The target is a DNA polymerase beta domain protein region.

Target sequence: MQAIKEQNLKEQVFEFLKTHKDELYEKFGVLHGGFFGSVAKGKEKENSDIDIYVEIEYSRIDLNAYLELIEYLEKAFKRKVDIITSNQLKHMRNHYKQNIIKNEIIHVF

Starting minibinder sequence: SEEENRRFFSRKARRFLREVIRKAASHPLFRGMSEKEIGSLFFRIFQSAPDDESFQRFLEALDRELQ

Folding the sequences together gives this model.
């Protein structure tokens, strides 16, 4: 018997990215999506930000459209969203932080 | 906990960025470029920046040049 039926924030983020991957590609050029940080570790607090990882098709998007992607995700999750792209992670100079993020990412698609 | 950091794209930072793109589109330094082309250039710069603070400093310096 199911005692608790609740979908925690980690599951909500996973399911949203999985079920919206085609729209994310069509509107924003998102090729791969995942998440990391406190939500991926199940340690988020009531108002924690959601840390999203994306790989974006380089030629498809300009900076205004990238800001629209942030706003789209914030509206969907009703929380602040921080995004890191695959290219930003690759070029991150703080290799300690880079390794932490790489190891934390839950790749959804 | 409360580390919040602010990633560059807080709501205030997004308004500033949109404003810098619009100013650039009207400025002689970017003559011949549309707003979309400037946004694409800024996205390439953002992707190559080593951290958000470097990109923020670039935008602030550019905004001063556009005055």
């Amino acid at each position: 018997m199911q005692a608790i039926k609740e979908q925690n924030l980690k599951e909500q983020v996973f399911e949203f990215l999985k079920t919206h991957k085609d729209e994310l590609y069509e509107k924003f050029g998102v090729l791969h999506g995942g998440f990391f940080g406190s939500v991926a570790k199940g340690k988020e607090k009531e108002n924690s930000d959601i840390d999203i990882y994306v790989e974006i098709e380089y030629s498809r998007i300009d900076l205004n459209a990238y800001l629209e992607l942030i706003e789209y995700l914030e509206k969907a999750f009703k929380r602040k969203v921080d995004i890191i792209t695959s290219n930003q992670l690759k070029h991150m100079r703080n290799h300690y932080k880079q390794n932490i993020i790489k190891n934390e990412i839950i790749h959804v698609f | 906990s409360e580390e919040e950091n602010r990633r560059f794209f807080s709501r205030k930072a997004r308004r500033f960025l949109r404003e810098v793109i619009r100013k650039a589109a009207s400025h002689p330094l970017f003559r011949g470029m549309s707003e979309k082309e400037i946004g694409s250039l800024f996205f390439r710069i953002f992707q190559s920046a080593p951290d958000d603070e470097s990109f923020q400093r670039f935008l602030e310096a550019l905004d001063r040049e556009l005055q």

All structures here are computed, and every effect on binding is inferred from those models rather than measured.

## Variant 1

How does p.Arg7Asn/p.Pro50Tyr, in two binder loops, compare with the starting design, our initial template?

Prediction: Predicted binding is essentially unchanged, so the template stays. Asn7 keeps the arginine's contact with target Asp82 and adds a hydrogen bond, while Tyr50 lies against target Arg93 as proline does. Binder Ser1 also gains a backbone hydrogen bond to target Asp51, without net benefit.

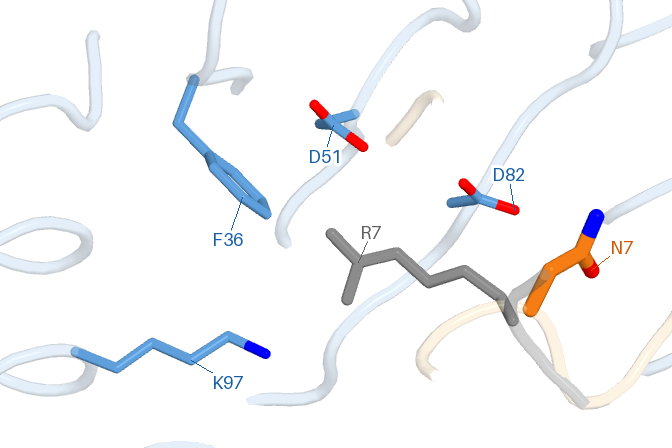
Close-up of p.Arg7Asn near target Asp51 and Asp82, with the old side chain gray, the new one orange and target residues blue. The close-ups each come from a single predicted structure, whose polar contacts are dashed; some don't hold up in repeat predictions, and the text doesn't count them.

## Variant 2

What does p.Arg14Tyr/p.Lys36Leu do in binder helices 1 and 2?

Prediction: It is a far poorer predicted binder, with no reliable placement on the target. In the template, Arg14 rests on target Leu67 and forms salt bridges with Glu71 and Glu74, while Lys36 pairs with target Asp62. Neutral side chains cannot form these ion pairs, which probably explains the loss.

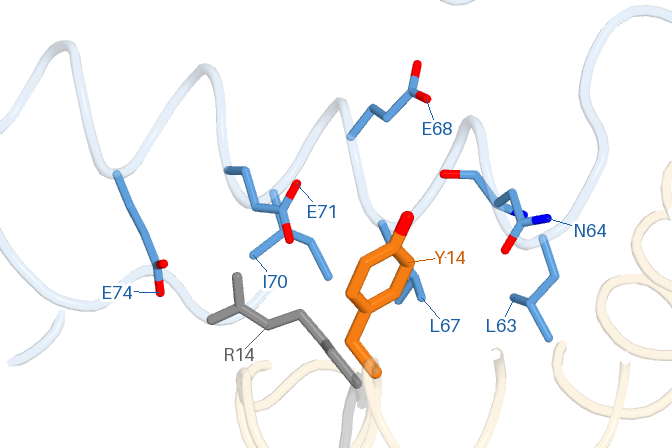
p.Arg14Tyr overlaid on the template's pose, near target Leu67, Glu71 and Glu74.

## Variant 3

How does p.Arg14His/p.Arg18Gln fare in helix 1?

Prediction: Predicted binding is sharply reduced, and the pose is uncertain. Both arginines lay their long stems on target Leu67 and pair with its neighbor Glu71. Histidine and glutamine are polar but shorter and largely uncharged, so they presumably serve this acidic patch poorly.

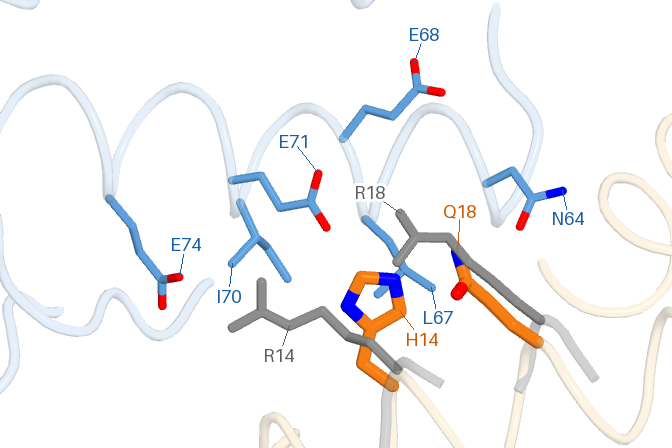
p.Arg14His/p.Arg18Gln near target Leu67, Glu71 and Glu74.

## Variant 4

What follows from p.Phe9Tyr/p.Ser40Ala/p.Phe46Arg, in the N-terminal loop and helix 2?

Prediction: The variant scores far below the template and has no dependable pose. Phe9 normally sits against target Tyr66, Leu67 and Ile70, Phe46 meets Tyr66 and Gln88, and Ser40 only grazes Ile61 and Asp62. A charge in place of the Phe46 ring is a plausible culprit, though the substitutions are not separated.

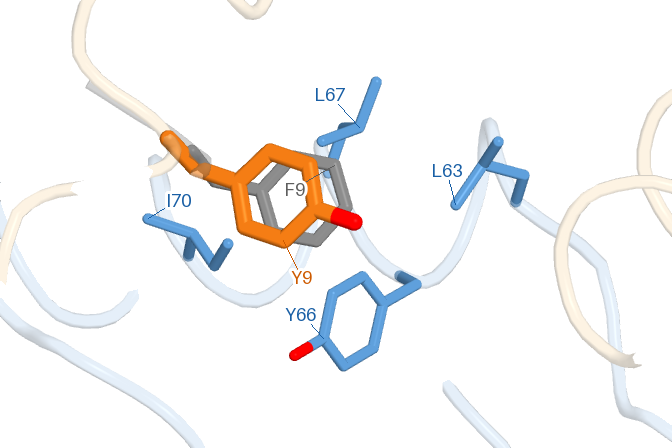
p.Phe9Tyr near target Tyr66, Leu67 and Ile70.

## Variant 5

What is the effect of p.Arg7Asp/p.Phe42Leu?

Prediction: It scores level with the template, which is retained. Reversing the charge at loop position 7 trades contact with target Asp82 for a salt bridge to Lys80. In helix 2, Leu42 settles against target Leu63, which Phe42 hardly reaches. With both acidic and basic neighbors, position 7 appears to accept either charge.

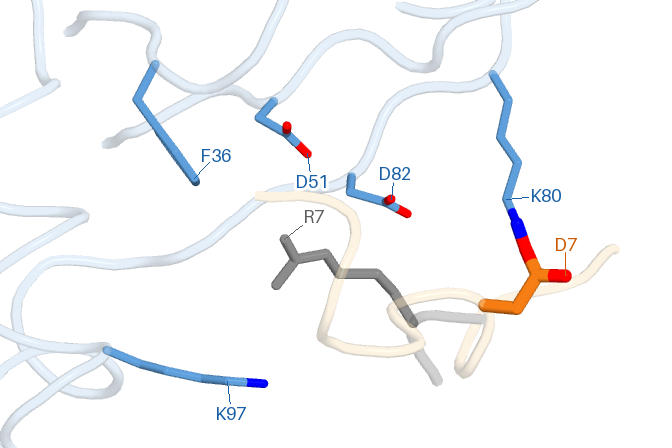
p.Arg7Asp near target Lys80 and Asp82.

## Variant 6

How does the complex respond to p.Ser1Ala/p.Arg18Ile?

Prediction: The pair is predicted to destabilize the complex severely, leaving its geometry unsettled. Ser1 has no lasting target contact, so suspicion falls on position 18. Isoleucine could offer target Leu67 a nonpolar surface, but cannot replace the arginine's salt bridge to Glu71.

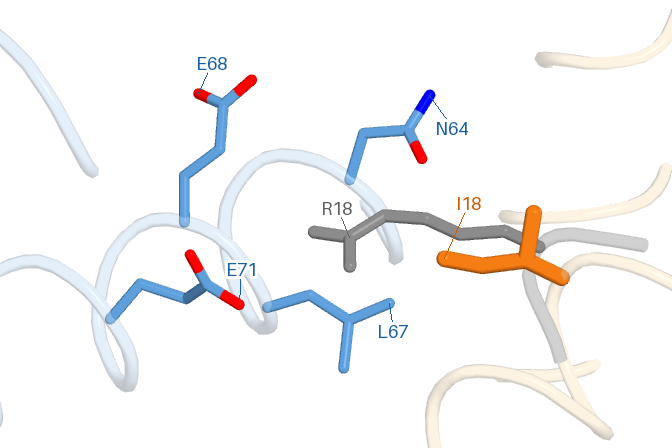
p.Arg18Ile near target Leu67 and Glu71.

## Variant 7

What happens with p.Phe9Lys/p.Arg18Glu?

Prediction: This is a much poorer predicted binder, lacking a trustworthy pose. Lys9 removes a ring from the target's hydrophobic Tyr66, Leu67 and Ile70 patch. Glu18 puts a negative charge where arginine pairs with target Glu71, and repulsion there would fit the other losses involving position 18.

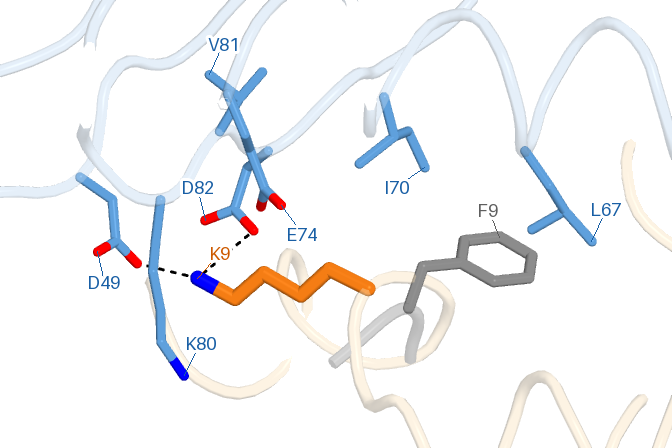
p.Phe9Lys near target Asp49, Ile70, Lys80 and Asp82.

## Variant 8

Where does p.Phe9Asn/p.Phe43His rank?

Prediction: It scores well below the template, and no convincing complex emerges. Besides the Phe9 ring, it gives up Phe43 of helix 2, which nestles among target Ile61, Asp62, Leu63 and Tyr66. The smaller, polar histidine may suit that mostly nonpolar site badly, but this variant alone cannot apportion blame.

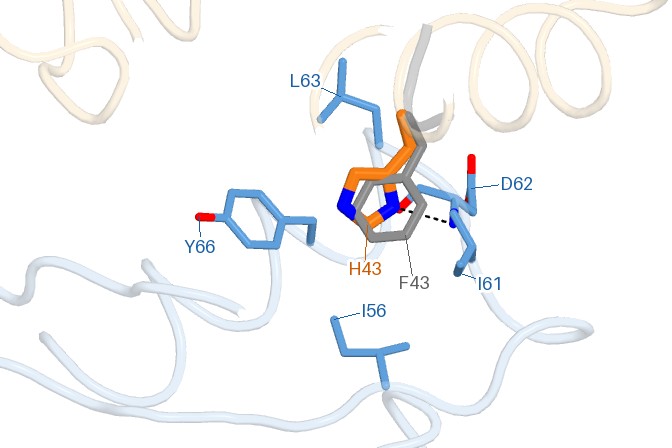
p.Phe43His near target Ile61, Asp62, Leu63 and Tyr66.

## Variant 9

What about p.Phe9Asn/p.Phe42Trp?

Prediction: It is a better predicted binder and becomes the template. Asn9 leaves the hydrophobic patch and hydrogen-bonds to target Asp49 and Asp82, while binder Phe8 moves onto target Leu67. Trp42 only brushes target Leu63, as phenylalanine does, and binder Phe46 gains contact with that leucine. The loop seems to find a good alternative arrangement, though credit belongs to the pair. Since Asn9 is acceptable here, His43 is the likelier problem in variant 8.

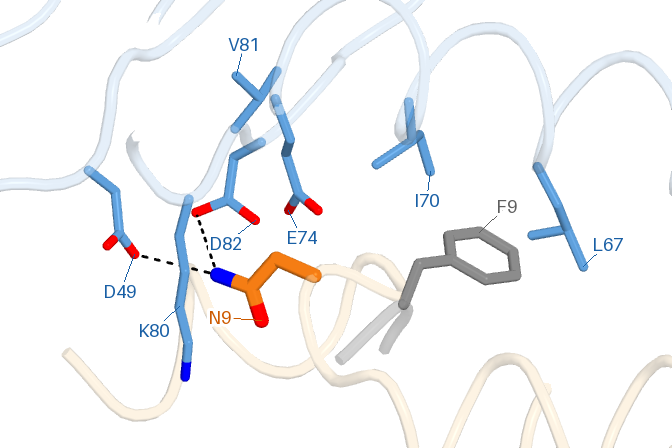
p.Phe9Asn near target Asp49, Lys80 and Asp82.

## Variant 10

What does p.Glu35Asn/p.Phe43Met do in helix 2?

Prediction: Predicted binding is greatly reduced. Position 35 stays marginal to target Asn64, and Met43 reaches the same target residues as phenylalanine. Binder Ser40 and Gln47 gain contacts, but Arg14 no longer packs against target Glu71, nor Phe46 against Leu63. A flexible methionine may fill the site less well than a rigid ring.

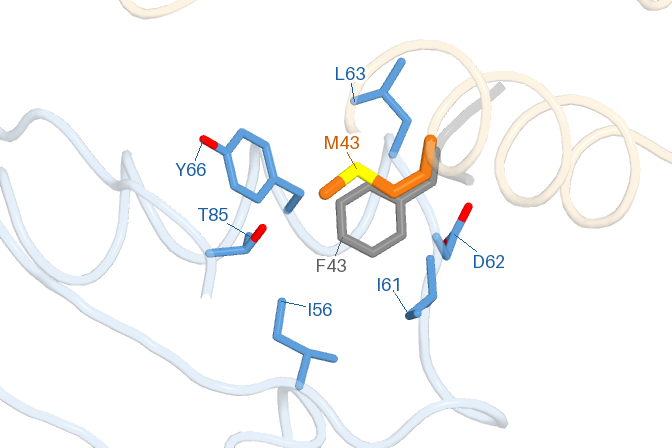
p.Phe43Met near target Ile61, Leu63 and Tyr66.

## Variant 11

How does p.Trp42Phe/p.Phe46Leu/p.Ser48Glu compare?

Prediction: Predicted binding is about the same, and the template stands. Leu46 keeps target Tyr66 and Gln88 but lets go of Leu63, against which Phe42 now packs. Glu48, like serine, scarcely meets target His91, while binder Gln47 gains contacts with Thr85 and His91. Position 46 evidently need not be aromatic.

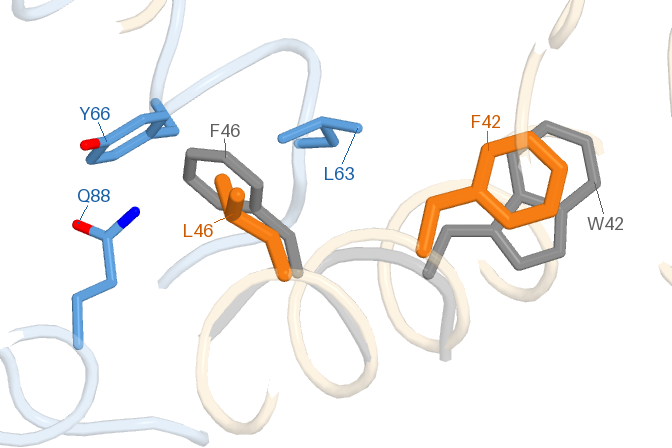
p.Trp42Phe/p.Phe46Leu near target Leu63, Tyr66 and Gln88.

## Variant 12

What comes of p.Lys12Ala/p.Lys36Arg/p.Ser40Ala, in helices 1 and 2?

Prediction: Predicted binding is improved, and all three substitutions enter the template. The contacts do not explain why. Position 12 stays off the target, Ala40 skims target Asp62 and Leu63 as serine does, and Arg36 swaps the lysine's Asp62 salt bridge for glancing contact with Arg60 and Asp62. Alanine's preference for helices may help. The salt bridge looks dispensable, pointing to Arg14 as the greater loss in variant 2.

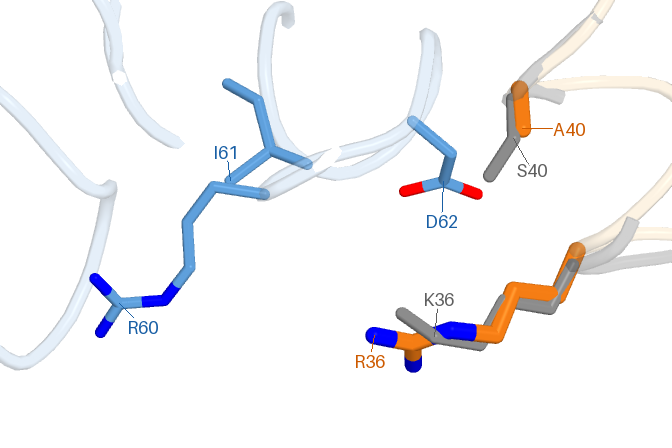
p.Lys36Arg/p.Ser40Ala near target Arg60, Ile61 and Asp62.

## Variant 13

What is expected of p.Trp42Phe/p.Ser48His?

Prediction: It scores far below the template, for reasons the contacts leave unclear. Position 42 remains at the fringe of target Leu63, and His48 actually packs against target His91, which serine barely reaches. An added contact does not guarantee a better design.

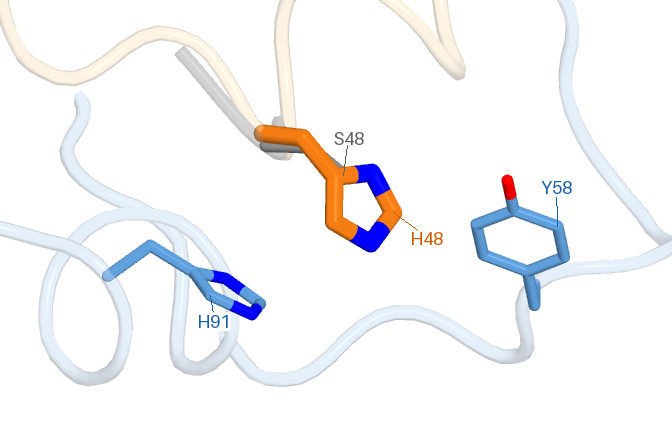
p.Ser48His near target Tyr58 and His91.

## Variant 14

How does p.Trp42Phe/p.Phe43Leu/p.Phe46Leu fare along helix 2?

Prediction: This variant is a poorer predicted binder. Phe42 packs against target Leu63, and Leu43 keeps the ring's partners while adding Tyr58. Binder Arg36 and Gln47 gain hydrogen bonds, but position 46 loses target Gln88 and binder Phe55 loses Leu63. Because variant 11 tolerates the other two substitutions in an earlier template, Leu43 is the main suspect.

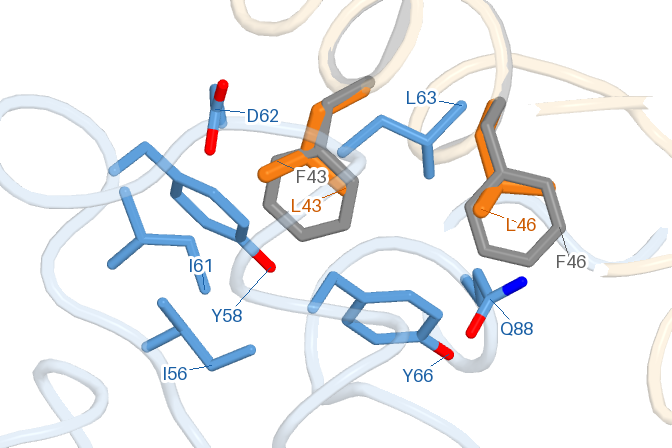
p.Phe43Leu/p.Phe46Leu near target Tyr58, Leu63, Tyr66 and Gln88.

## Variant 15

And p.Trp42Phe/p.Phe43Leu by itself?

Prediction: It is predicted to destabilize the complex strongly. Phe42 again meets target Leu63, and Leu43 and Gln47 reach target Tyr58, but binder Pro50 loses its backbone hydrogen bond to Arg93. Leucine again seems an inadequate replacement for the ring. Variant 14 differs only by Leu46 and loses less, suggesting that Leu46 helps in this setting.

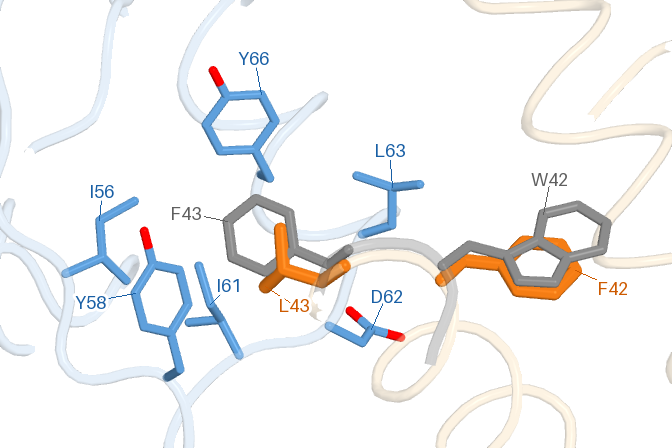
p.Trp42Phe/p.Phe43Leu near target Tyr58, Ile61, Leu63 and Tyr66.

## Variant 16

What does p.Arg7Thr/p.Glu35Asp/p.Ala40Trp bring?

Prediction: Predicted binding is heavily reduced. Thr7 loses target Asp82, and Asp35 loses the glutamate's faint contacts with Asp62 and Asn64. Trp40 leans on target Ser59 instead of skimming Asp62 and Leu63, while binder Arg44 gains a hydrogen bond to Tyr58. Tryptophan may be too bulky here, although the shorter side chains could also contribute.

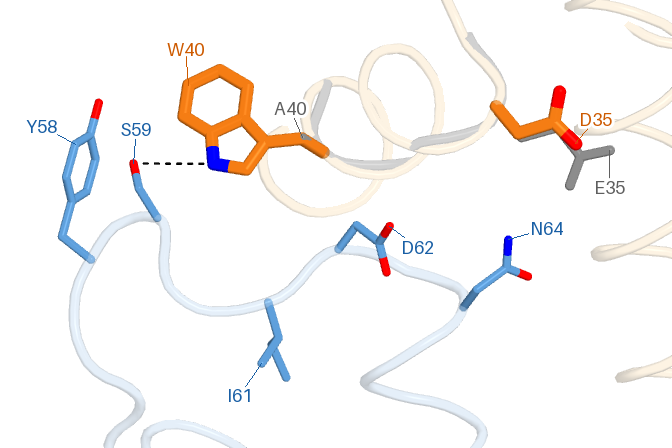
p.Glu35Asp/p.Ala40Trp near target Ser59, Asp62 and Asn64.

## Variant 17

What results from p.Phe46Leu/p.Gln56Phe, in helices 2 and 3?

Prediction: The pair is predicted to stabilize the complex and is adopted as the template. Leu46 retains target Tyr66 and Gln88, and position 56 has no persistent target contact either way. Elsewhere, binder Phe8 gains target Ile70, Arg44 gains Tyr58 and Gln47 makes a backbone hydrogen bond with His91, while Leu17 loses Leu63. The smaller leucine may let the binder seat better, consistent with variants 14 and 15, but Phe56 could act indirectly.

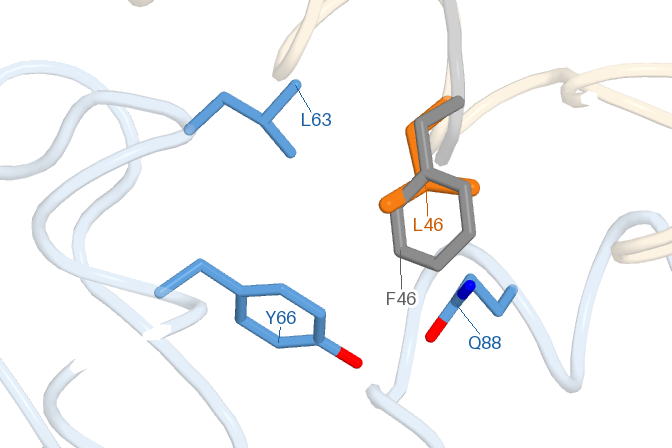
p.Phe46Leu near target Leu63, Tyr66 and Gln88.

## Variant 18

How does p.Phe8Asn/p.Phe43Leu/p.Asp52Glu rank?

Prediction: It falls far below the template, with no credible binding pose. Phe8 now covers target Tyr66, Leu67 and Ile70, Phe43 fills the site between Tyr58 and Tyr66, and Asp52 in helix 3 hydrogen-bonds to target Gln88. Losing both rings probably strips away too much hydrophobic packing, and the longer glutamate may misplace that hydrogen bond.

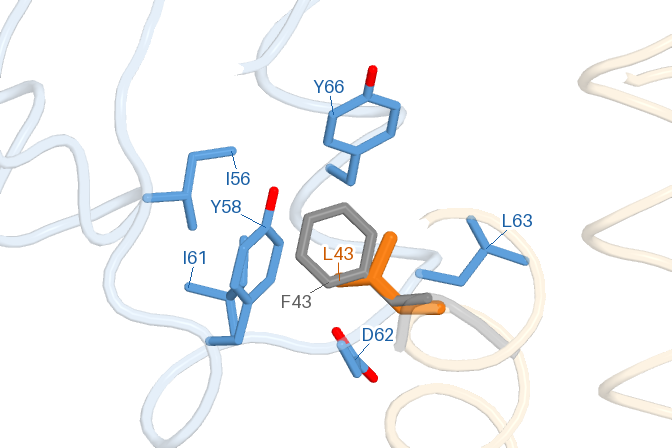
p.Phe43Leu near target Tyr58, Ile61, Leu63 and Tyr66.

## Variant 19

What is the outcome of p.Glu4Gln/p.Phe8Met/p.Glu35Asn?

Prediction: It is a much poorer predicted binder. Met8 keeps target Ile70 but gives up Tyr66 and Leu67. Gln4 and Asn35 lose slight contacts with target Lys80 and Asn64, respectively, and binder Ser48 comes off His91. Reduced coverage of the hydrophobic patch is a likely cause, though Asn35 also appears in the unfavorable variant 10.

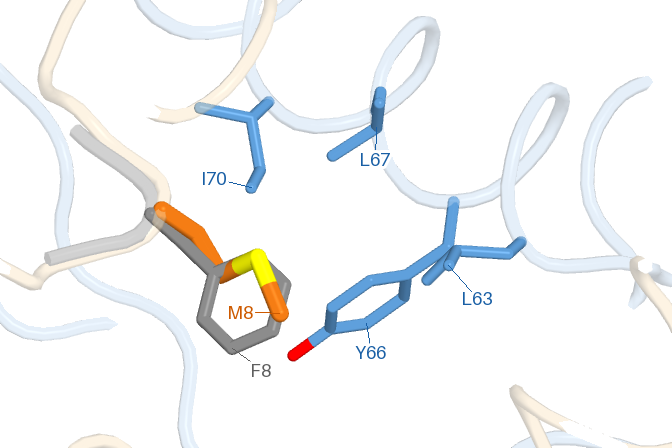
p.Phe8Met near target Tyr66, Leu67 and Ile70.

## What the predictions favor

The best design is variant 17, carrying p.Phe9Asn/p.Lys12Ala/p.Lys36Arg/p.Ser40Ala/p.Phe42Trp/p.Phe46Leu/p.Gln56Phe. It is a far better predicted binder than the starting design, with a confidently modelled interface.

Final sequence: SEEENRRFNSRAARRFLREVIRKAASHPLFRGMSEREIGALWFRILQSAPDDESFFRFLEALDRELQ

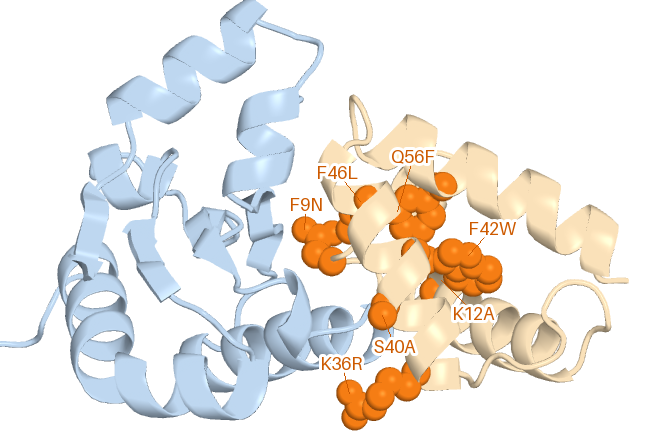
The final complex, with the target pale blue, the binder pale orange and side chains that differ from the start as orange spheres.

The predictions favor hydrophobic coverage of the target helix bearing Leu63, Tyr66, Leu67 and Ile70. Binder Phe43 and Phe8 supply the key rings, supported by Leu17, Ile21, Trp42, Leu46 and Phe55, while Gly39 hydrogen-bonds backbone to backbone with target Leu63.

Around this core, the models favor long, positive side chains at binder positions 14 and 18, facing target Glu71 and Glu74. Asn9 suits target Asp49 and Asp82, with which Arg7 also forms salt bridges in the final design. At the other edge, binder Gln47, Asp51 and Asp52 make polar contacts with target Thr85, Arg93 and Gln88, respectively.

The predictions argue against replacing Phe8, Phe43, Arg14 or Arg18, and more tentatively against shortening Glu35 or placing bulk at 40, arginine at 46 or histidine at 48. Each of these substitutions is tested alongside others, so the safest reading is to preserve the central rings and the flanking arginines together.